# Reshaping a nanobody against a Leptospira putative anti-anti-sigma regulatory factor

Target sequence: MNPKVFRLDSVDLNVRIKMVTELTTEKSYLIESNRLDLYSAQGLEEEMTKLFQKGMSVIYIDFSNVEEVSSAVLGLFLYKKVMFQKQGVRLFLINVKPQIQKILKILHLSGHLLP

Starting nanobody (VHH): QVQLQESGGGLVQPGGSLRLSCAASGFDFSFSIMGWVRQAPGEGREWVSAIDPVFDKIYYADSVKGRFTIARDNVKNTLYLLMDSLKSDDTAVYYCARISPLDFFMGFEPDYWGQGTQVTVSS

The site is mostly helical. Target Y79 is surrounded by binder I33, D52, V54, F55, P101 and F105, drawn from all three CDR loops. Binder F31 and D56 meet the region around target K86, while CDR3 reaches target L38, E45 and A72.

Every effect on binding described here, like every structure, comes from computation rather than experiment. Numbering is sequential along each chain and follows no antibody scheme. All swaps are in the binder, and each trial modifies the current lead, initially the starting design.

## Trial 1

Q: What does P101F + F105W do in CDR3?

A: It is predicted to bind better and becomes the current lead. P101 rests against target E45 and Y79. In a shifted pose, F101 covers target G75, L76 and Y79, and the backbones of F101 and L102 hydrogen-bond to target E45. Position 105 moves from target Y79 to A72. Added nonpolar burial and backbone bonding plausibly help, though neither swap is isolated.

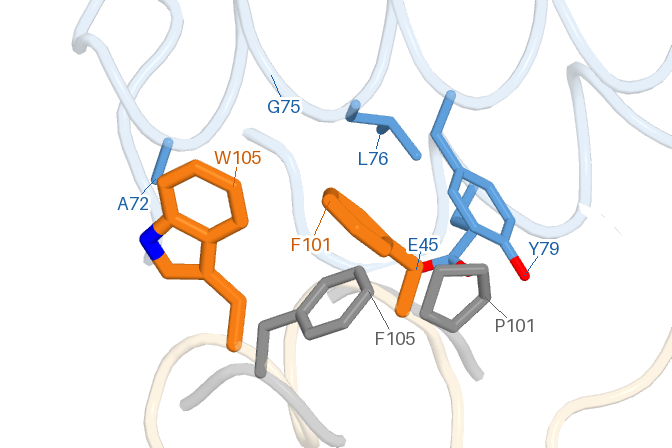
P101F + F105W near target E45, A72, G75, L76 and Y79, with old side chains gray, new ones orange and target residues blue. Dashes in these pictures mark polar contacts in a single prediction; a bond that most other predictions lack is treated as absent in the text.

## Trial 2

Q: How does F31W + D56Y fare?

A: It is predicted to bind far worse, with no reliable placement. In the lead, F31 in CDR1 lies against target M83, K86 and Q87, and D56 in CDR2 forms a salt bridge with target K86. Tyrosine removes that charge pairing, and tryptophan may be too bulky.

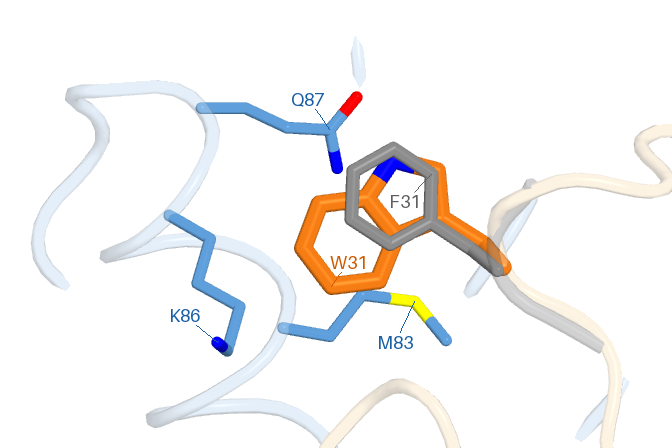
F31W overlaid on the lead's pose, near target M83, K86 and Q87.

## Trial 3

Q: What comes of F31R + F108L?

A: Predicted binding is far worse, and the pose is uncertain. F108 in CDR3 has no consistent contact in this lead, so suspicion falls on R31, which would bring positive charge near target K86.

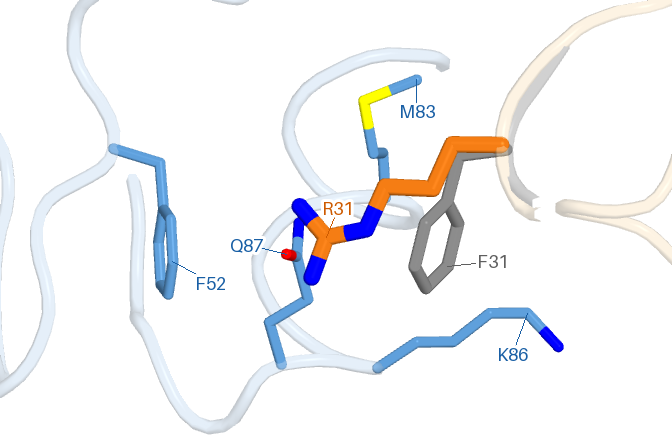
F31R overlaid on the lead's pose, near target F52, M83, K86 and Q87.

## Trial 4

Q: What about S100T + F101L?

A: The variant is predicted to bind far worse and cannot be placed confidently. S100 only grazes target E45, whereas F101 spans target G75, L76 and Y79. Leucine may fill that space less fully than a ring.

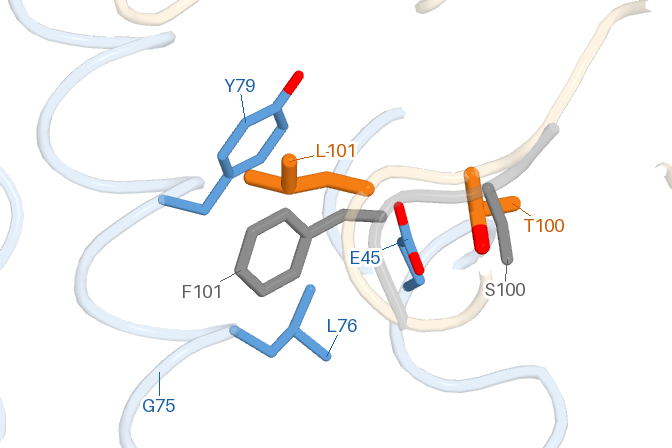
S100T + F101L overlaid on the lead's pose, near target E45, G75, L76 and Y79.

## Trial 5

Q: How does F55L + F108G compare?

A: It is predicted to bind about the same, so the lead stays. In CDR2, L55 keeps the contact with target Y79 but gives up target V82, and L102 loses target L38. Position 108 still has no steady partner. A ring at 55 appears dispensable here.

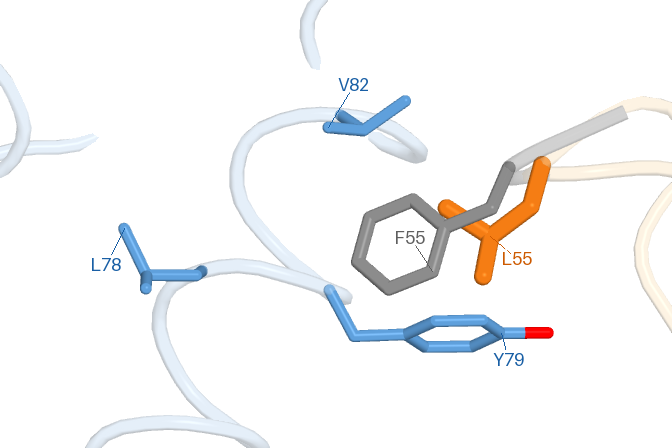
F55L near target L78, Y79 and V82.

## Trial 6

Q: What follows from D56S + F108Y?

A: This pair is predicted to bind far worse, leaving no dependable pose. Serine cannot replace the salt bridge to target K86, a likely cost, although the added hydroxyl at 108 may also matter.

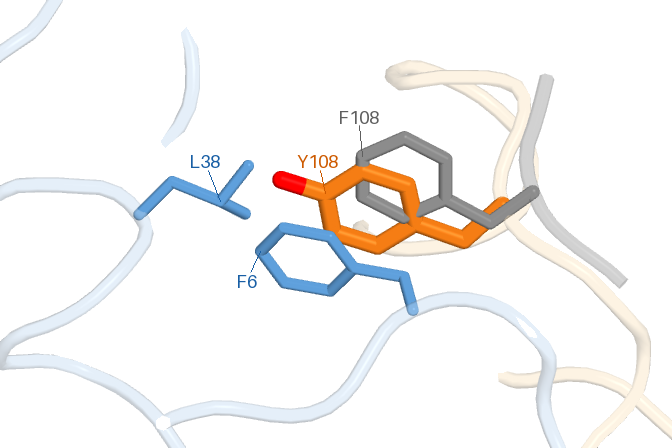
F108Y overlaid on the lead's pose, near target F6 and L38.

## Trial 7

Q: What does F31G + F101I do?

A: Modelled binding is far worse, and the placement is unresolved. Glycine removes the side chain that meets target M83, while branched isoleucine may fit poorly between target L76 and Y79.

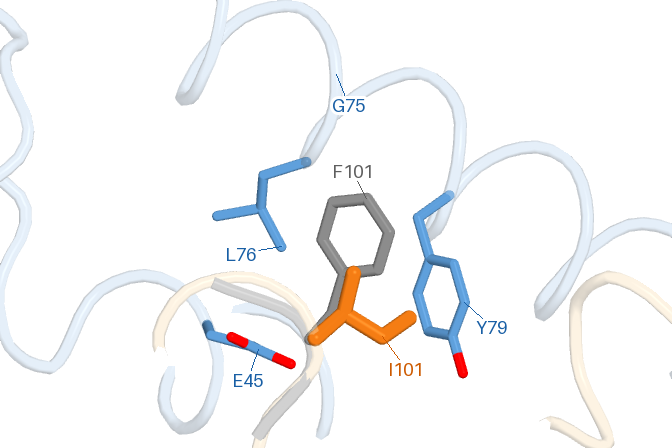
F101I overlaid on the lead's pose, near target E45, G75, L76 and Y79.

## Trial 8

Q: How does F31L + S100G fare?

A: It is predicted to bind worse. L31 retains target M83 and Q87 but loses K86, and G100 brushes target E45 as serine does. Leucine's shorter reach or a more flexible CDR3 could be responsible.

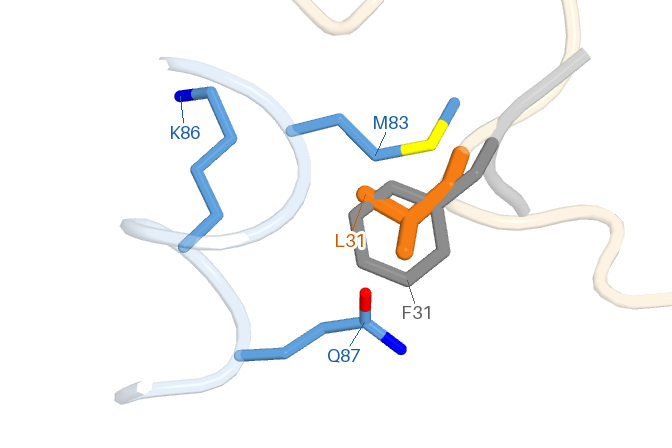
F31L near target M83, K86 and Q87.

## Trial 9

Q: What about D56G + F101L?

A: The design is predicted to bind far worse, without a trustworthy pose. It removes both the charge facing target K86 and the ring against target L76 and Y79, and either loss could matter.

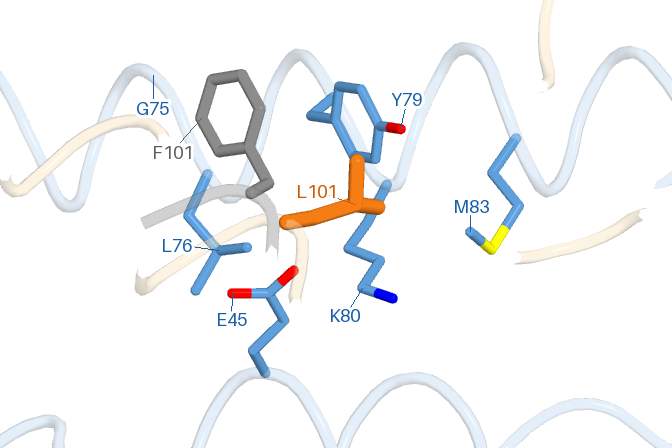
F101L overlaid on the lead's pose, near target E45, G75, L76 and Y79.

## Trial 10

Q: What comes of F31Y + F101H?

A: Binding is predicted to be far worse, and no clear pose emerges. Both positions stay aromatic but become more polar. Histidine may suit the nonpolar surface at target G75 and L76 poorly.

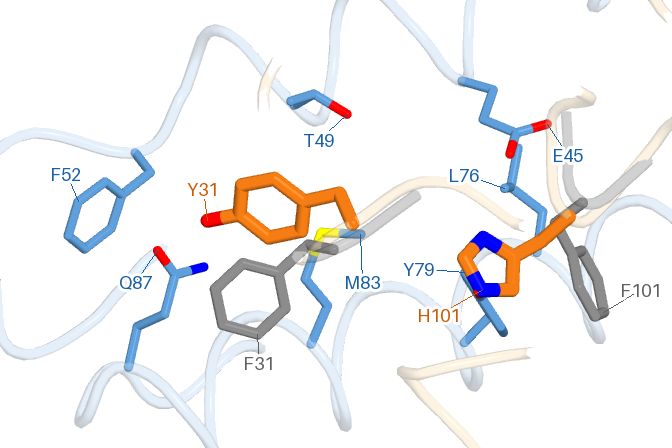
F31Y + F101H overlaid on the lead's pose, near target E45, L76, Y79, M83 and Q87.

## Trial 11

Q: How does F55S + L102F compare?

A: It is predicted to bind far worse, with its placement in doubt. Serine strips away the nonpolar surface facing target Y79 and V82. Phenylalanine may also crowd the space L102 occupies against target L38 and L76.

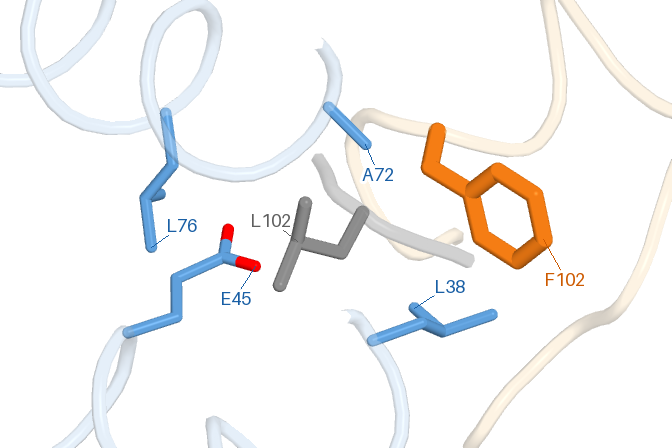
L102F overlaid on the lead's pose, near target L38, E45, A72 and L76.

## Trial 12

Q: What follows from W105F + D111A?

A: This CDR3 pair is predicted to bind better and becomes the current lead. W105 rests on target A72, which F105 only skims, and position 111 has no consistent contact before or after. These contacts do not explain the gain.

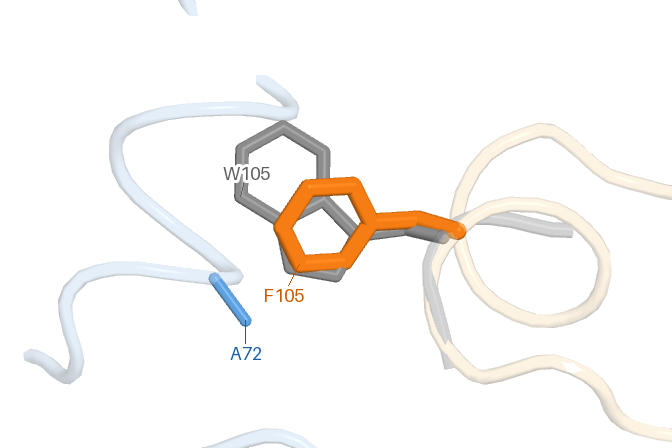
W105F near target A72.

## Trial 13

Q: What does F101P + F108G do?

A: Predicted binding is far worse. P101 touches target E45 and Y79 but loses G75 and L76, and the backbone bonds from binder 101 and 102 to target E45 vanish. Proline's lack of a backbone NH plausibly contributes. F105 returns to target Y79, while G108 loses the contact F108 makes with target L38 in this lead.

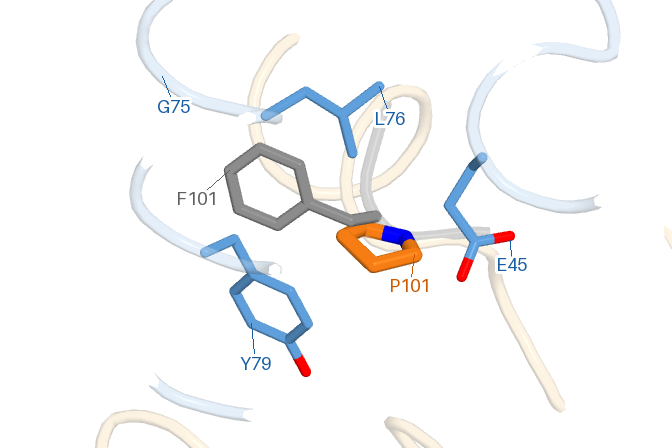
F101P near target E45, G75, L76 and Y79.

## Trial 14

Q: How does F31Y + L102M fare?

A: Predicted binding is essentially unchanged, and the lead stays. Y31 keeps the partners of F31, which points toward F101H as the problem in trial 10. M102 trades target L38 for A41 and E45, retaining target L76 and its backbone bond. D103 gains a hydrogen bond to target Q42 while F101 loses target G75, so the changes may cancel.

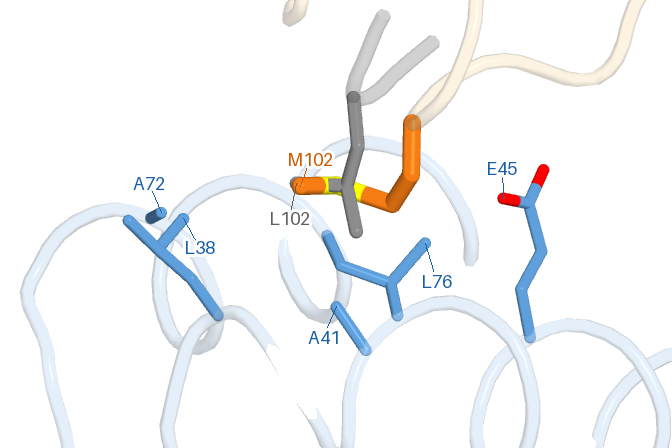
L102M near target L38, A41, E45, A72 and L76.

## Trial 15

Q: What about I33V + F101A?

A: The variant is predicted to bind far worse and has no reliable pose. I33 in CDR1 and F101 both lean on target Y79, so shortening them probably leaves its ring poorly covered.

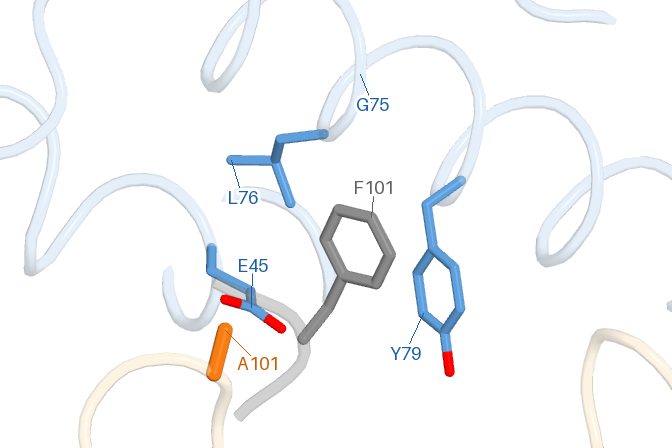
F101A overlaid on the lead's pose, near target E45, G75, L76 and Y79.

## Trial 16

Q: What comes of R98G + S100T?

A: It is predicted to bind far worse, with no settled placement. Contacts explain little, since R98 has no steady target partner and S100 only grazes target E45. These residues may instead support the shape of CDR3.

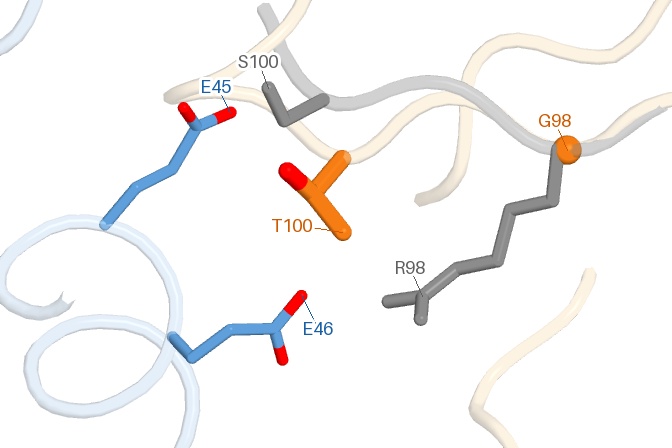
R98G + S100T overlaid on the lead's pose, near target E45 and E46.

## Trial 17

Q: How does D56E + D103N compare?

A: The pair is predicted to bind worse. E56 preserves the salt bridge to target K86, while N103 loses a faint contact with target Q42. The longer side chain at 56 or the missing charge at 103 may be the cost.

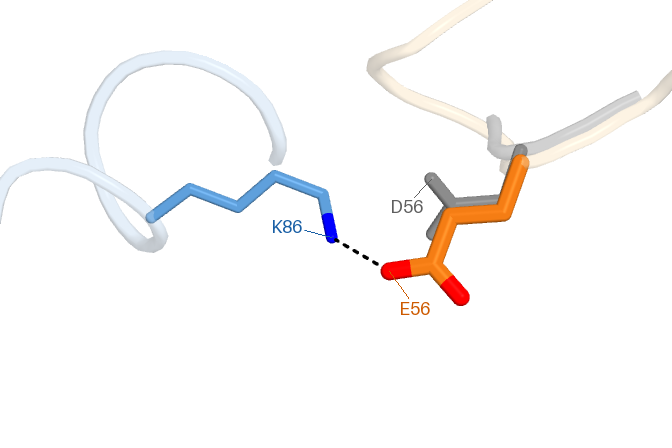
D56E near target K86.

## Trial 18

Q: What follows from F55L + F101P?

A: Modelled binding is far worse. The pose shifts, L55 and P101 retain only target Y79, and F105 moves onto it too. The backbone bonds to target E45 disappear, and L102 loses target L76. Because F55L is tolerated in trial 5, proline is the likelier cause.

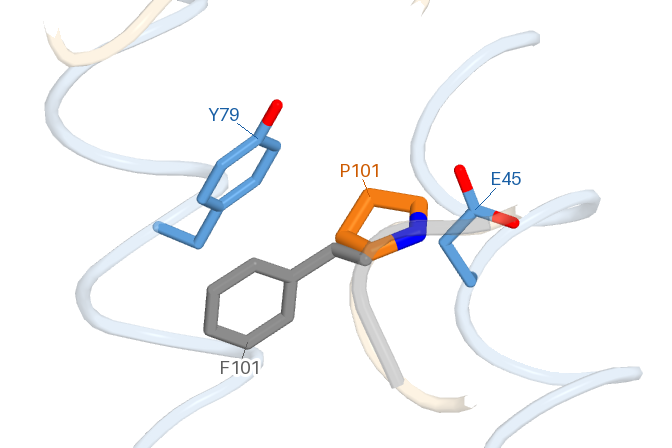
F101P near target E45 and Y79, with the old binder overlaid on the new pose.

## Trial 19

Q: What does I33M + D56W do?

A: It is predicted to bind far worse and cannot be placed reliably. Tryptophan replaces the charged partner of target K86 with neutral bulk, and methionine may sit less snugly than isoleucine against target Y79.

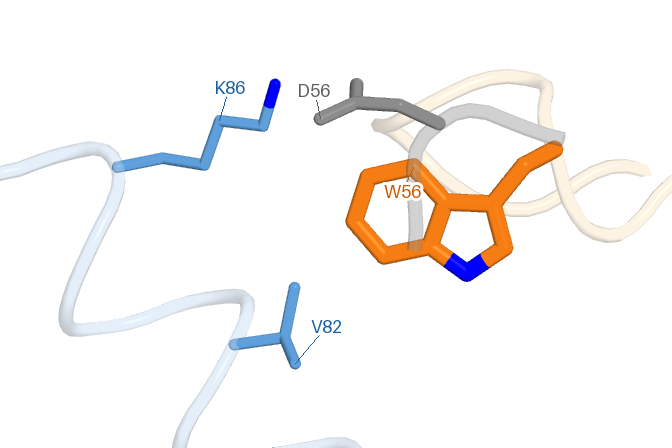
D56W overlaid on the lead's pose, near target V82 and K86.

## The best design

The lead from trial 12 is best overall. With position 105 restored, it differs from the start by P101F + D111A. It is predicted to bind far better than the start, with moderate confidence in the modelled interface.

Final sequence: QVQLQESGGGLVQPGGSLRLSCAASGFDFSFSIMGWVRQAPGEGREWVSAIDPVFDKIYYADSVKGRFTIARDNVKNTLYLLMDSLKSDDTAVYYCARISFLDFFMGFEPAYWGQGTQVTVSS

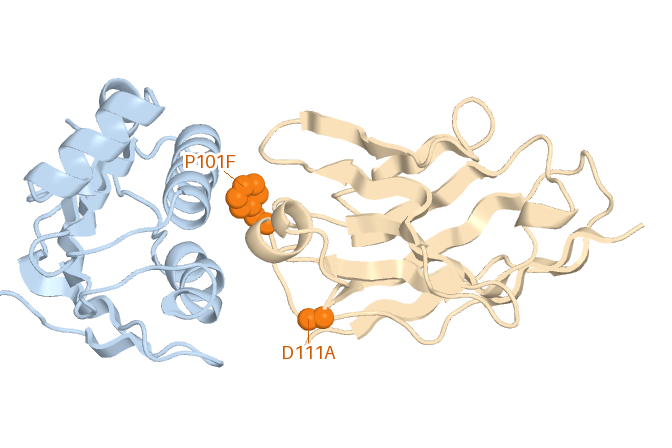
The final complex, with the target pale blue, the binder pale orange and side chains that differ from the start as orange spheres.

## What this target wants

Because swaps come in pairs, preferences at single positions are inferences. The predictions favor nonpolar coverage around target Y79, supplied by binder I33, V54, F55 and F101, with a hydrogen bond from binder D52. Phenylalanine is preferred at 101, where it also reaches target G75 and L76, alongside backbone bonds from binder 101 and 102 to target E45.

Near target M83 and K86, the predictions favor phenylalanine or tyrosine at binder 31 and aspartate at 56. Leucine appears acceptable at binder 55, as does leucine or methionine at 102. Binder M106 and F108 add nonpolar contact with target L38, and F105 with A111 is favored over W105 with D111 for unclear reasons.

The predictions argue against replacing F101, especially with proline, removing the charge at binder 56, or putting glycine, arginine or tryptophan at 31. They also suggest caution at binder R98 and S100, where changes accompany losses despite little direct contact.